The target is a peptidase C-terminal archaeal/bacterial domain-containing protein from Acinetobacter.

Target sequence: MRHKKVKYLISAVLITGAVLTSTYSFAQIIEKPVTFKKGSYGTVLKGSFKGYDTVHYTVYAKAGQQLALDLIGKNNLAEVNIFAPGDRPGISEAISRSSVDGGSLEITLNETGTYTIQVYQMRNTARRGQVANYNIDLKIFN

Starting nanobody, numbered sequentially along the chain: QVQLVESGGGLVQPGRSLRLSCAASGYTLSYGEVAWYRQAPGKQRELVASINSDGSTEYADSVKGRFTISRDNGKNTVYLQMNSLKPEDTAVYYCNVYVEDYWGQGTQVTVSS

All structures and binding outcomes here are computed, not measured.

What happens with E to I at position 33 and Y to D at position 98? The binder's E33 forms a salt bridge with target R123, while its Y98 rests against target Y52, Y120, Q121, M122 and R123. The candidate ranks far lower than the start, which remains the working design. No reliable pose emerges, plausibly because both a charge pair and a broad aromatic contact are removed.

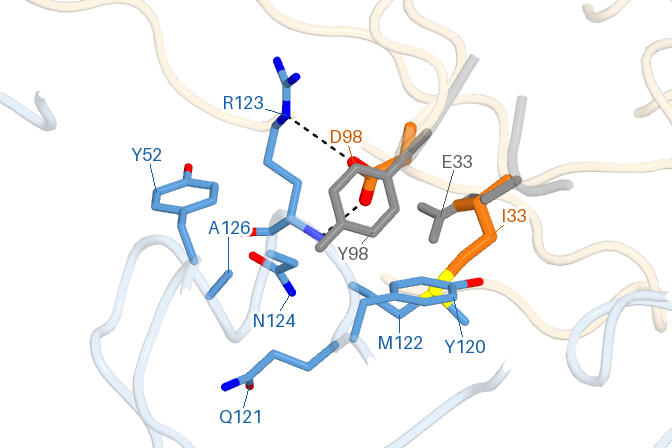
Y to D at position 98 and E to I at position 33 near target Y52, Y120 and R123, with old side chains gray, new ones orange and target residues blue. The close-ups each come from a single predicted structure, whose polar contacts are dashed; the text counts only contacts that most of the models share.

How do T to L at position 28 and E to D at position 33 fare? In CDR1, T28 hydrogen-bonds to target E93, and E33 pairs with target R123. The combination is predicted to be neutral and is not kept. L28 bonds to E93 through its backbone and D33 retains the salt bridge, so a shorter acid appears sufficient.

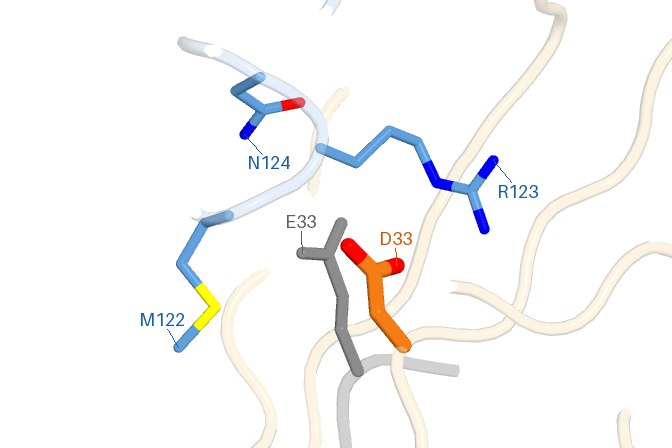
E to D at position 33, beside target M122, R123 and N124.

What about Y to I at position 98 with E to R at position 100? In CDR3, Y98 also hydrogen-bonds to the backbone of target Q121, and E100 makes a salt bridge with target R97. This candidate underperforms badly in silico. It cannot be placed with confidence; isoleucine lacks tyrosine's ring and hydroxyl, and the new arginine may repel R97.

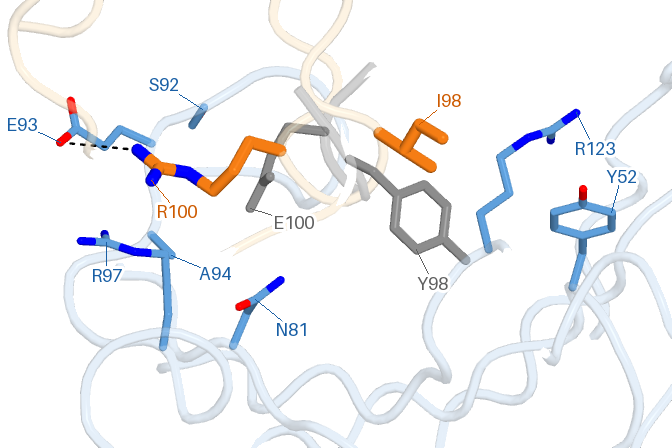
Y to I at position 98 and E to R at position 100, with target Y52, R97 and R123.

What follows from Y to W at position 31 and Y to N at position 98? Binder Y31 leans on target R97, and Y98 lies along target residues 120 to 123. The pair is predicted to be strongly deleterious. The pose is uncertain, though asparagine is probably too small and polar to replace the ring.

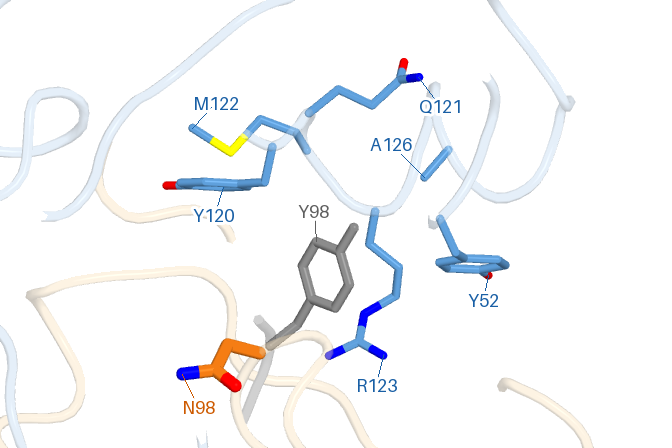
Y to N at position 98, overlaid on the earlier pose near target Y52, Y120 and M122.

Do S to T at position 50 and Y to L at position 102 make a difference? Binder S50 has no steady contact, while Y102 touches target G90 and hydrogen-bonds to the backbone of G90 and I91. The ranking is essentially unchanged, and neither substitution is kept. T50 grazes target R123, L102 still touches G90 without the hydrogen bonds, and binder Y27 gains contact with target E93. Packing may offset the lost bonds.

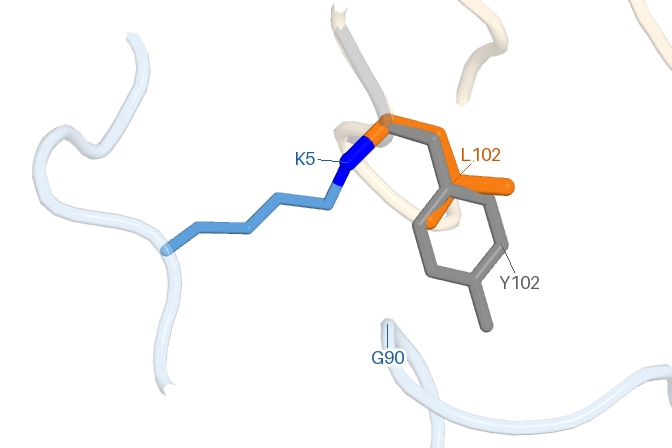
Y to L at position 102 near target K5 and G90, with the old binder overlaid on the new pose.

What if E to D at position 33 accompanies V to Y at position 97? Binder E33 pairs with target R123, which binder V97 only brushes. The candidate ranks higher and becomes the working design. D33 keeps the salt bridge, Y97 lightly touches target R97 and R123, and binder Y27 now rests on target E93. Since D33 was earlier part of a neutral pair, the larger ring may be responsible, but its slight contacts explain little.

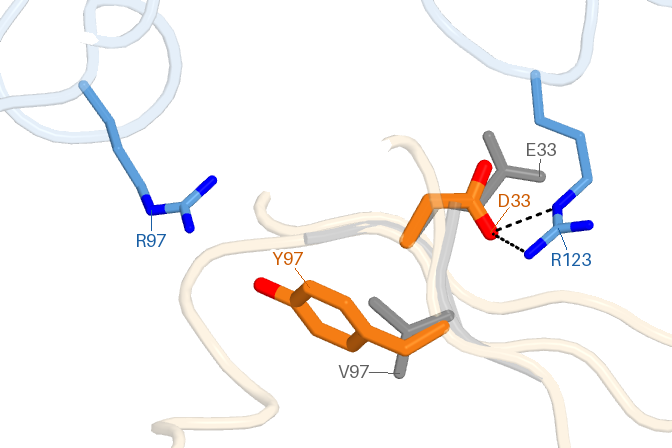
E to D at position 33 and V to Y at position 97 near target R97 and R123, with the old binder overlaid on the new pose.

How does the binder respond to Y to N at position 27 and V to R at position 99? Y27 contacts target E93 and hydrogen-bonds to target R97, while V99 sits against target Y120. This candidate ranks far below the working design. In a shifted pose, R99 reaches target T54 and Y120, but N27 has no steady partner, and binder T28 and Y31 lose contacts. Gains elsewhere apparently cannot make up for a loosened CDR1.

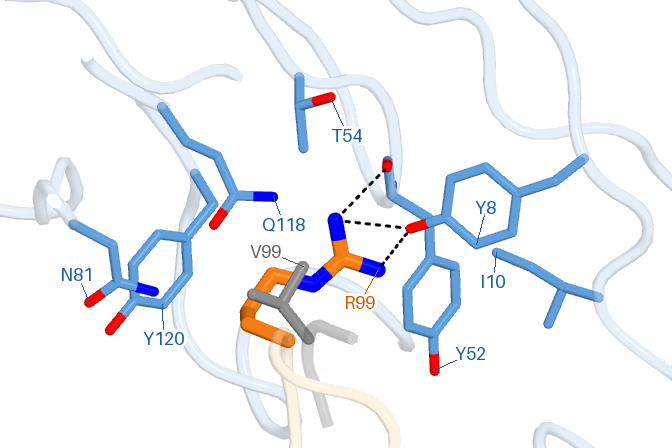
V to R at position 99, near target T54, Q118 and Y120.

What comes of Y to W at position 27 and A to N at position 35? Binder Y27 spans target E93 and R97, and A35 lies against target R123. The predicted effect is severely deleterious. No dependable pose is found, and either larger side chain could crowd its site.

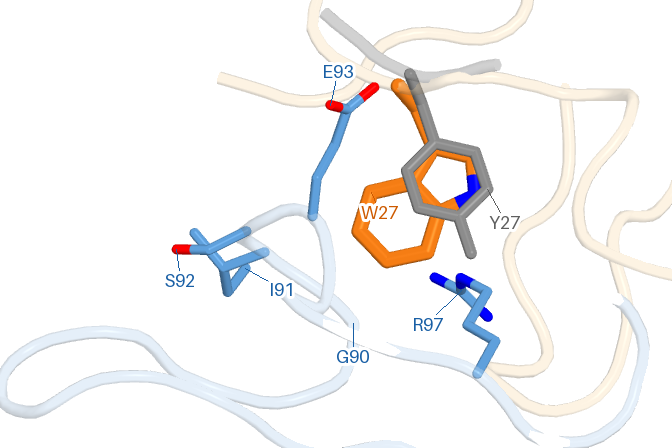
Y to W at position 27, near target S92, E93 and R97.

Where do D to S at position 33 and E to D at position 100 lead? These binder acids form salt bridges with target R123 and R97, respectively. The candidate ranks lower. S33 hydrogen-bonds to R123 and D100 to the backbone of target G90, but both salt bridges disappear. Serine has no charge, and aspartate at position 100 seems too short to reach R97.

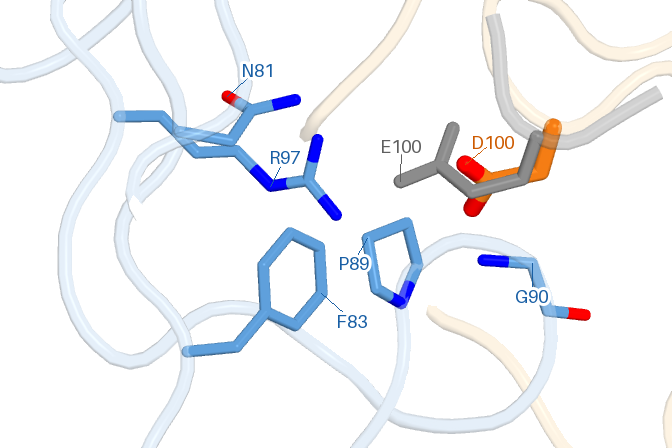
E to D at position 100, near target F83, G90 and R97.

What is the effect of D to L at position 33 with E to Y at position 58? Binder D33 pairs with target R123, and E58, in CDR2, with target R127 and R128. The candidate greatly underperforms in silico. Its placement is unresolved, likely because these helical arginines lose their acidic partners.

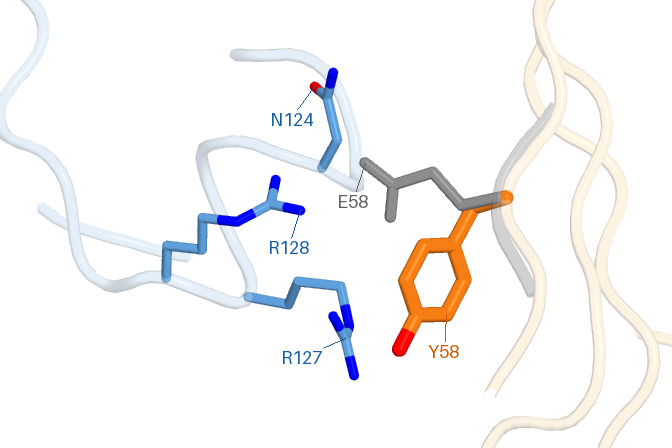
E to Y at position 58, overlaid on the earlier pose near target N124, R127 and R128.

How about Y to P at position 98 and D to Q at position 101? Binder Y98 nestles against target Y52 and residues 120 to 123, whereas D101 has no stable contact. The ranking falls sharply. There is no trustworthy pose, but proline removes the aromatic surface and may distort CDR3.

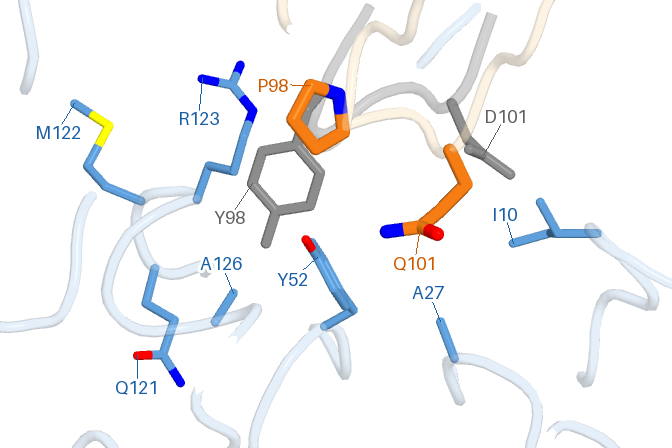
Y to P at position 98 and D to Q at position 101, with target Y52, Q121 and R123.

What do A to Q at position 35 and V to A at position 99 do? Binder A35 touches target R123, and V99 touches target Y120. Together they are predicted to be highly deleterious. With no convincing pose, one can only infer that glutamine may crowd R123 or that alanine may leave a gap beside Y120.

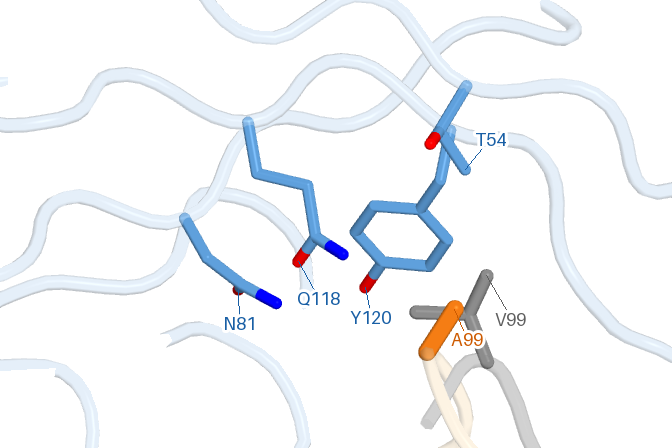
V to A at position 99, near target T54, Q118 and Y120.

How does a candidate with Y to W at position 98 and Y to R at position 102 compare? Both binder tyrosines combine packing with hydrogen bonds to the target backbone, Y98 at Q121 and Y102 at G90 and I91. It ranks much lower. The binding mode is unclear; tryptophan may fit poorly despite being aromatic, and added positive charge may not suit this arginine-rich surface.

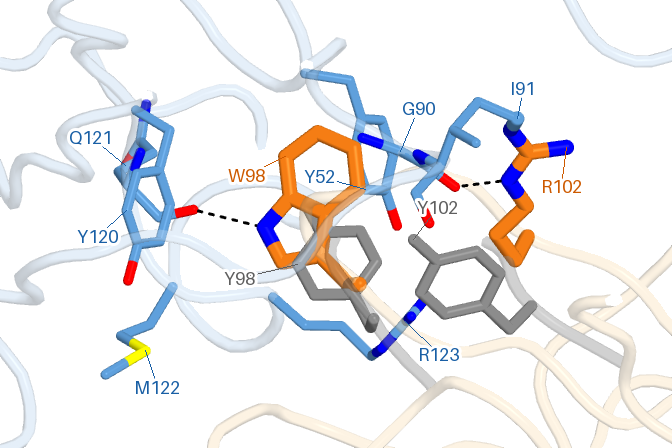
Y to W at position 98 and Y to R at position 102, with target Y52, G90, I91 and Q121.

What results from Y to Q at position 27 and V to R at position 34? Binder Y27 engages target E93 and R97, while V34 hardly meets target R123. The candidate underperforms by a wide margin in silico. No pose is well supported. Losing the ring may matter, and position 34 usually points into a nanobody's core, where arginine could disturb the fold.

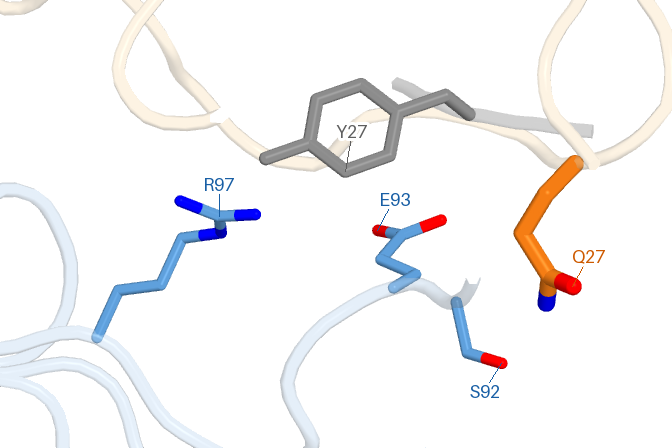
Y to Q at position 27, overlaid on the earlier pose near target S92, E93 and R97.

What happens with Y to M at position 31 and E to L at position 100? Binder Y31 now contacts target R97 and V100 and bonds through its backbone to target S99, while binder E100 pairs with R97. These substitutions are predicted to be strongly deleterious. The complex cannot be modelled reliably, and the loss of R97's acidic partner is a plausible cause.

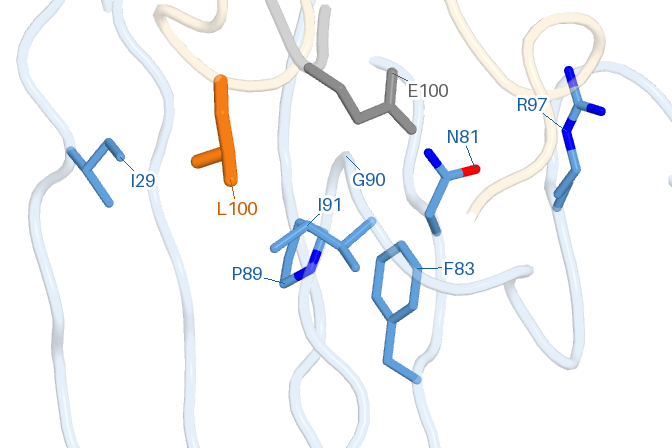
E to L at position 100, near target F83, G90 and R97.

How do Y to G at position 31 and S to P at position 53 fare? The ring of binder Y31 lies against target R97 and V100, while S53, in CDR2, now only skims target S99. The candidate outperforms the working design in silico and replaces it. The pose shifts, G31 keeps the backbone hydrogen bond to S99, and P53 settles against target S99 and M122. Proline's nonpolar ring may improve the fit while glycine makes room, but their contributions cannot be separated.

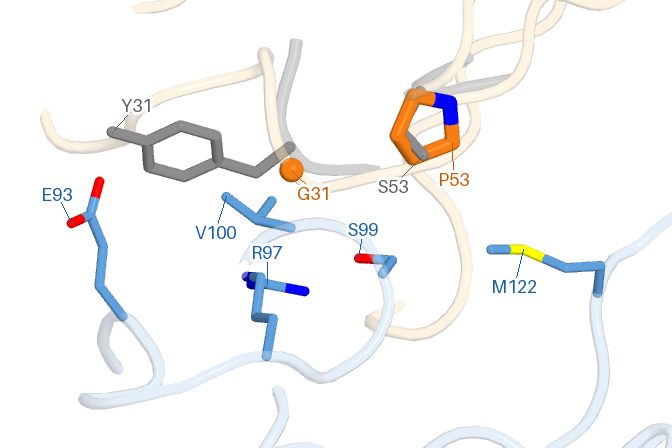
Y to G at position 31 and S to P at position 53, with target R97, S99, V100 and M122.

What about V to Y at position 34 with Y to D at position 102? Binder V34 grazes target R123, and Y102 hydrogen-bonds to the target backbone at G90 and I91. This candidate ranks far lower. The pose moves, leaving Y34 and D102 with only glancing contacts, while binder T28 loses its backbone bond to target E93 and Y98 its packing against target Q121. Bulk in the core, or a charge where packing is needed, could be the cause.

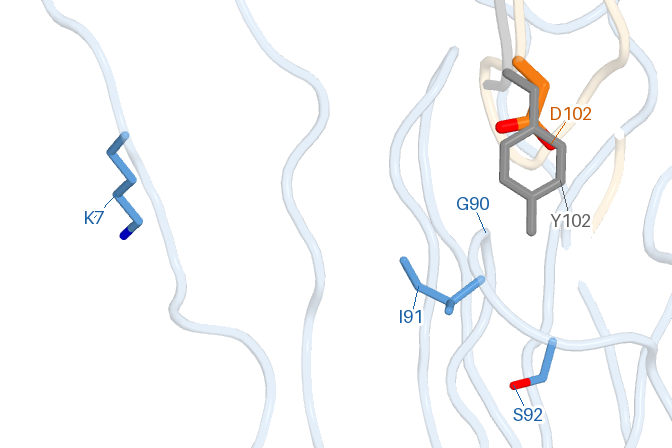
Y to D at position 102, near target K7, G90 and I91.

The best design overall carries G31, D33, P53 and Y97. It ranks far higher than the start, and its interface is predicted with moderate confidence.

Final sequence: QVQLVESGGGLVQPGRSLRLSCAASGYTLSGGDVAWYRQAPGKQRELVASINPDGSTEYADSVKGRFTISRDNGKNTVYLQMNSLKPEDTAVYYCNYYVEDYWGQGTQVTVSS

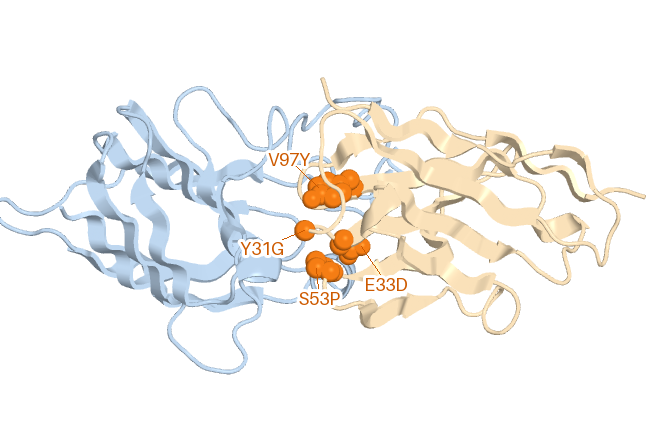
The final complex, with the target pale blue, the binder pale orange and side chains that differ from the start as orange spheres.

The predictions favor a binder that meets the target's arginines with acids: D or E at position 33 for R123, E58 for R127 and R128, and the longer E at position 100 for R97. They also favor tyrosines, with binder Y98 against target Y52 and residues 120 to 123, Y27 across target E93 and R97, and Y97, which hydrogen-bonds to target R97 in the final model.

The preferred binder keeps a small A35 beside target R123, which its Y37 and N96 hydrogen-bond, along with V99 against target Y120 and Y or L at position 102 against target G90. Its G31 and P53 are predicted to be beneficial together near target S99.

Because the substitutions come in pairs, single-position lessons remain inferences. Still, the predictions argue against replacing binder Y98 or Y27, removing the acids, introducing arginines, or enlarging positions 34 and 35.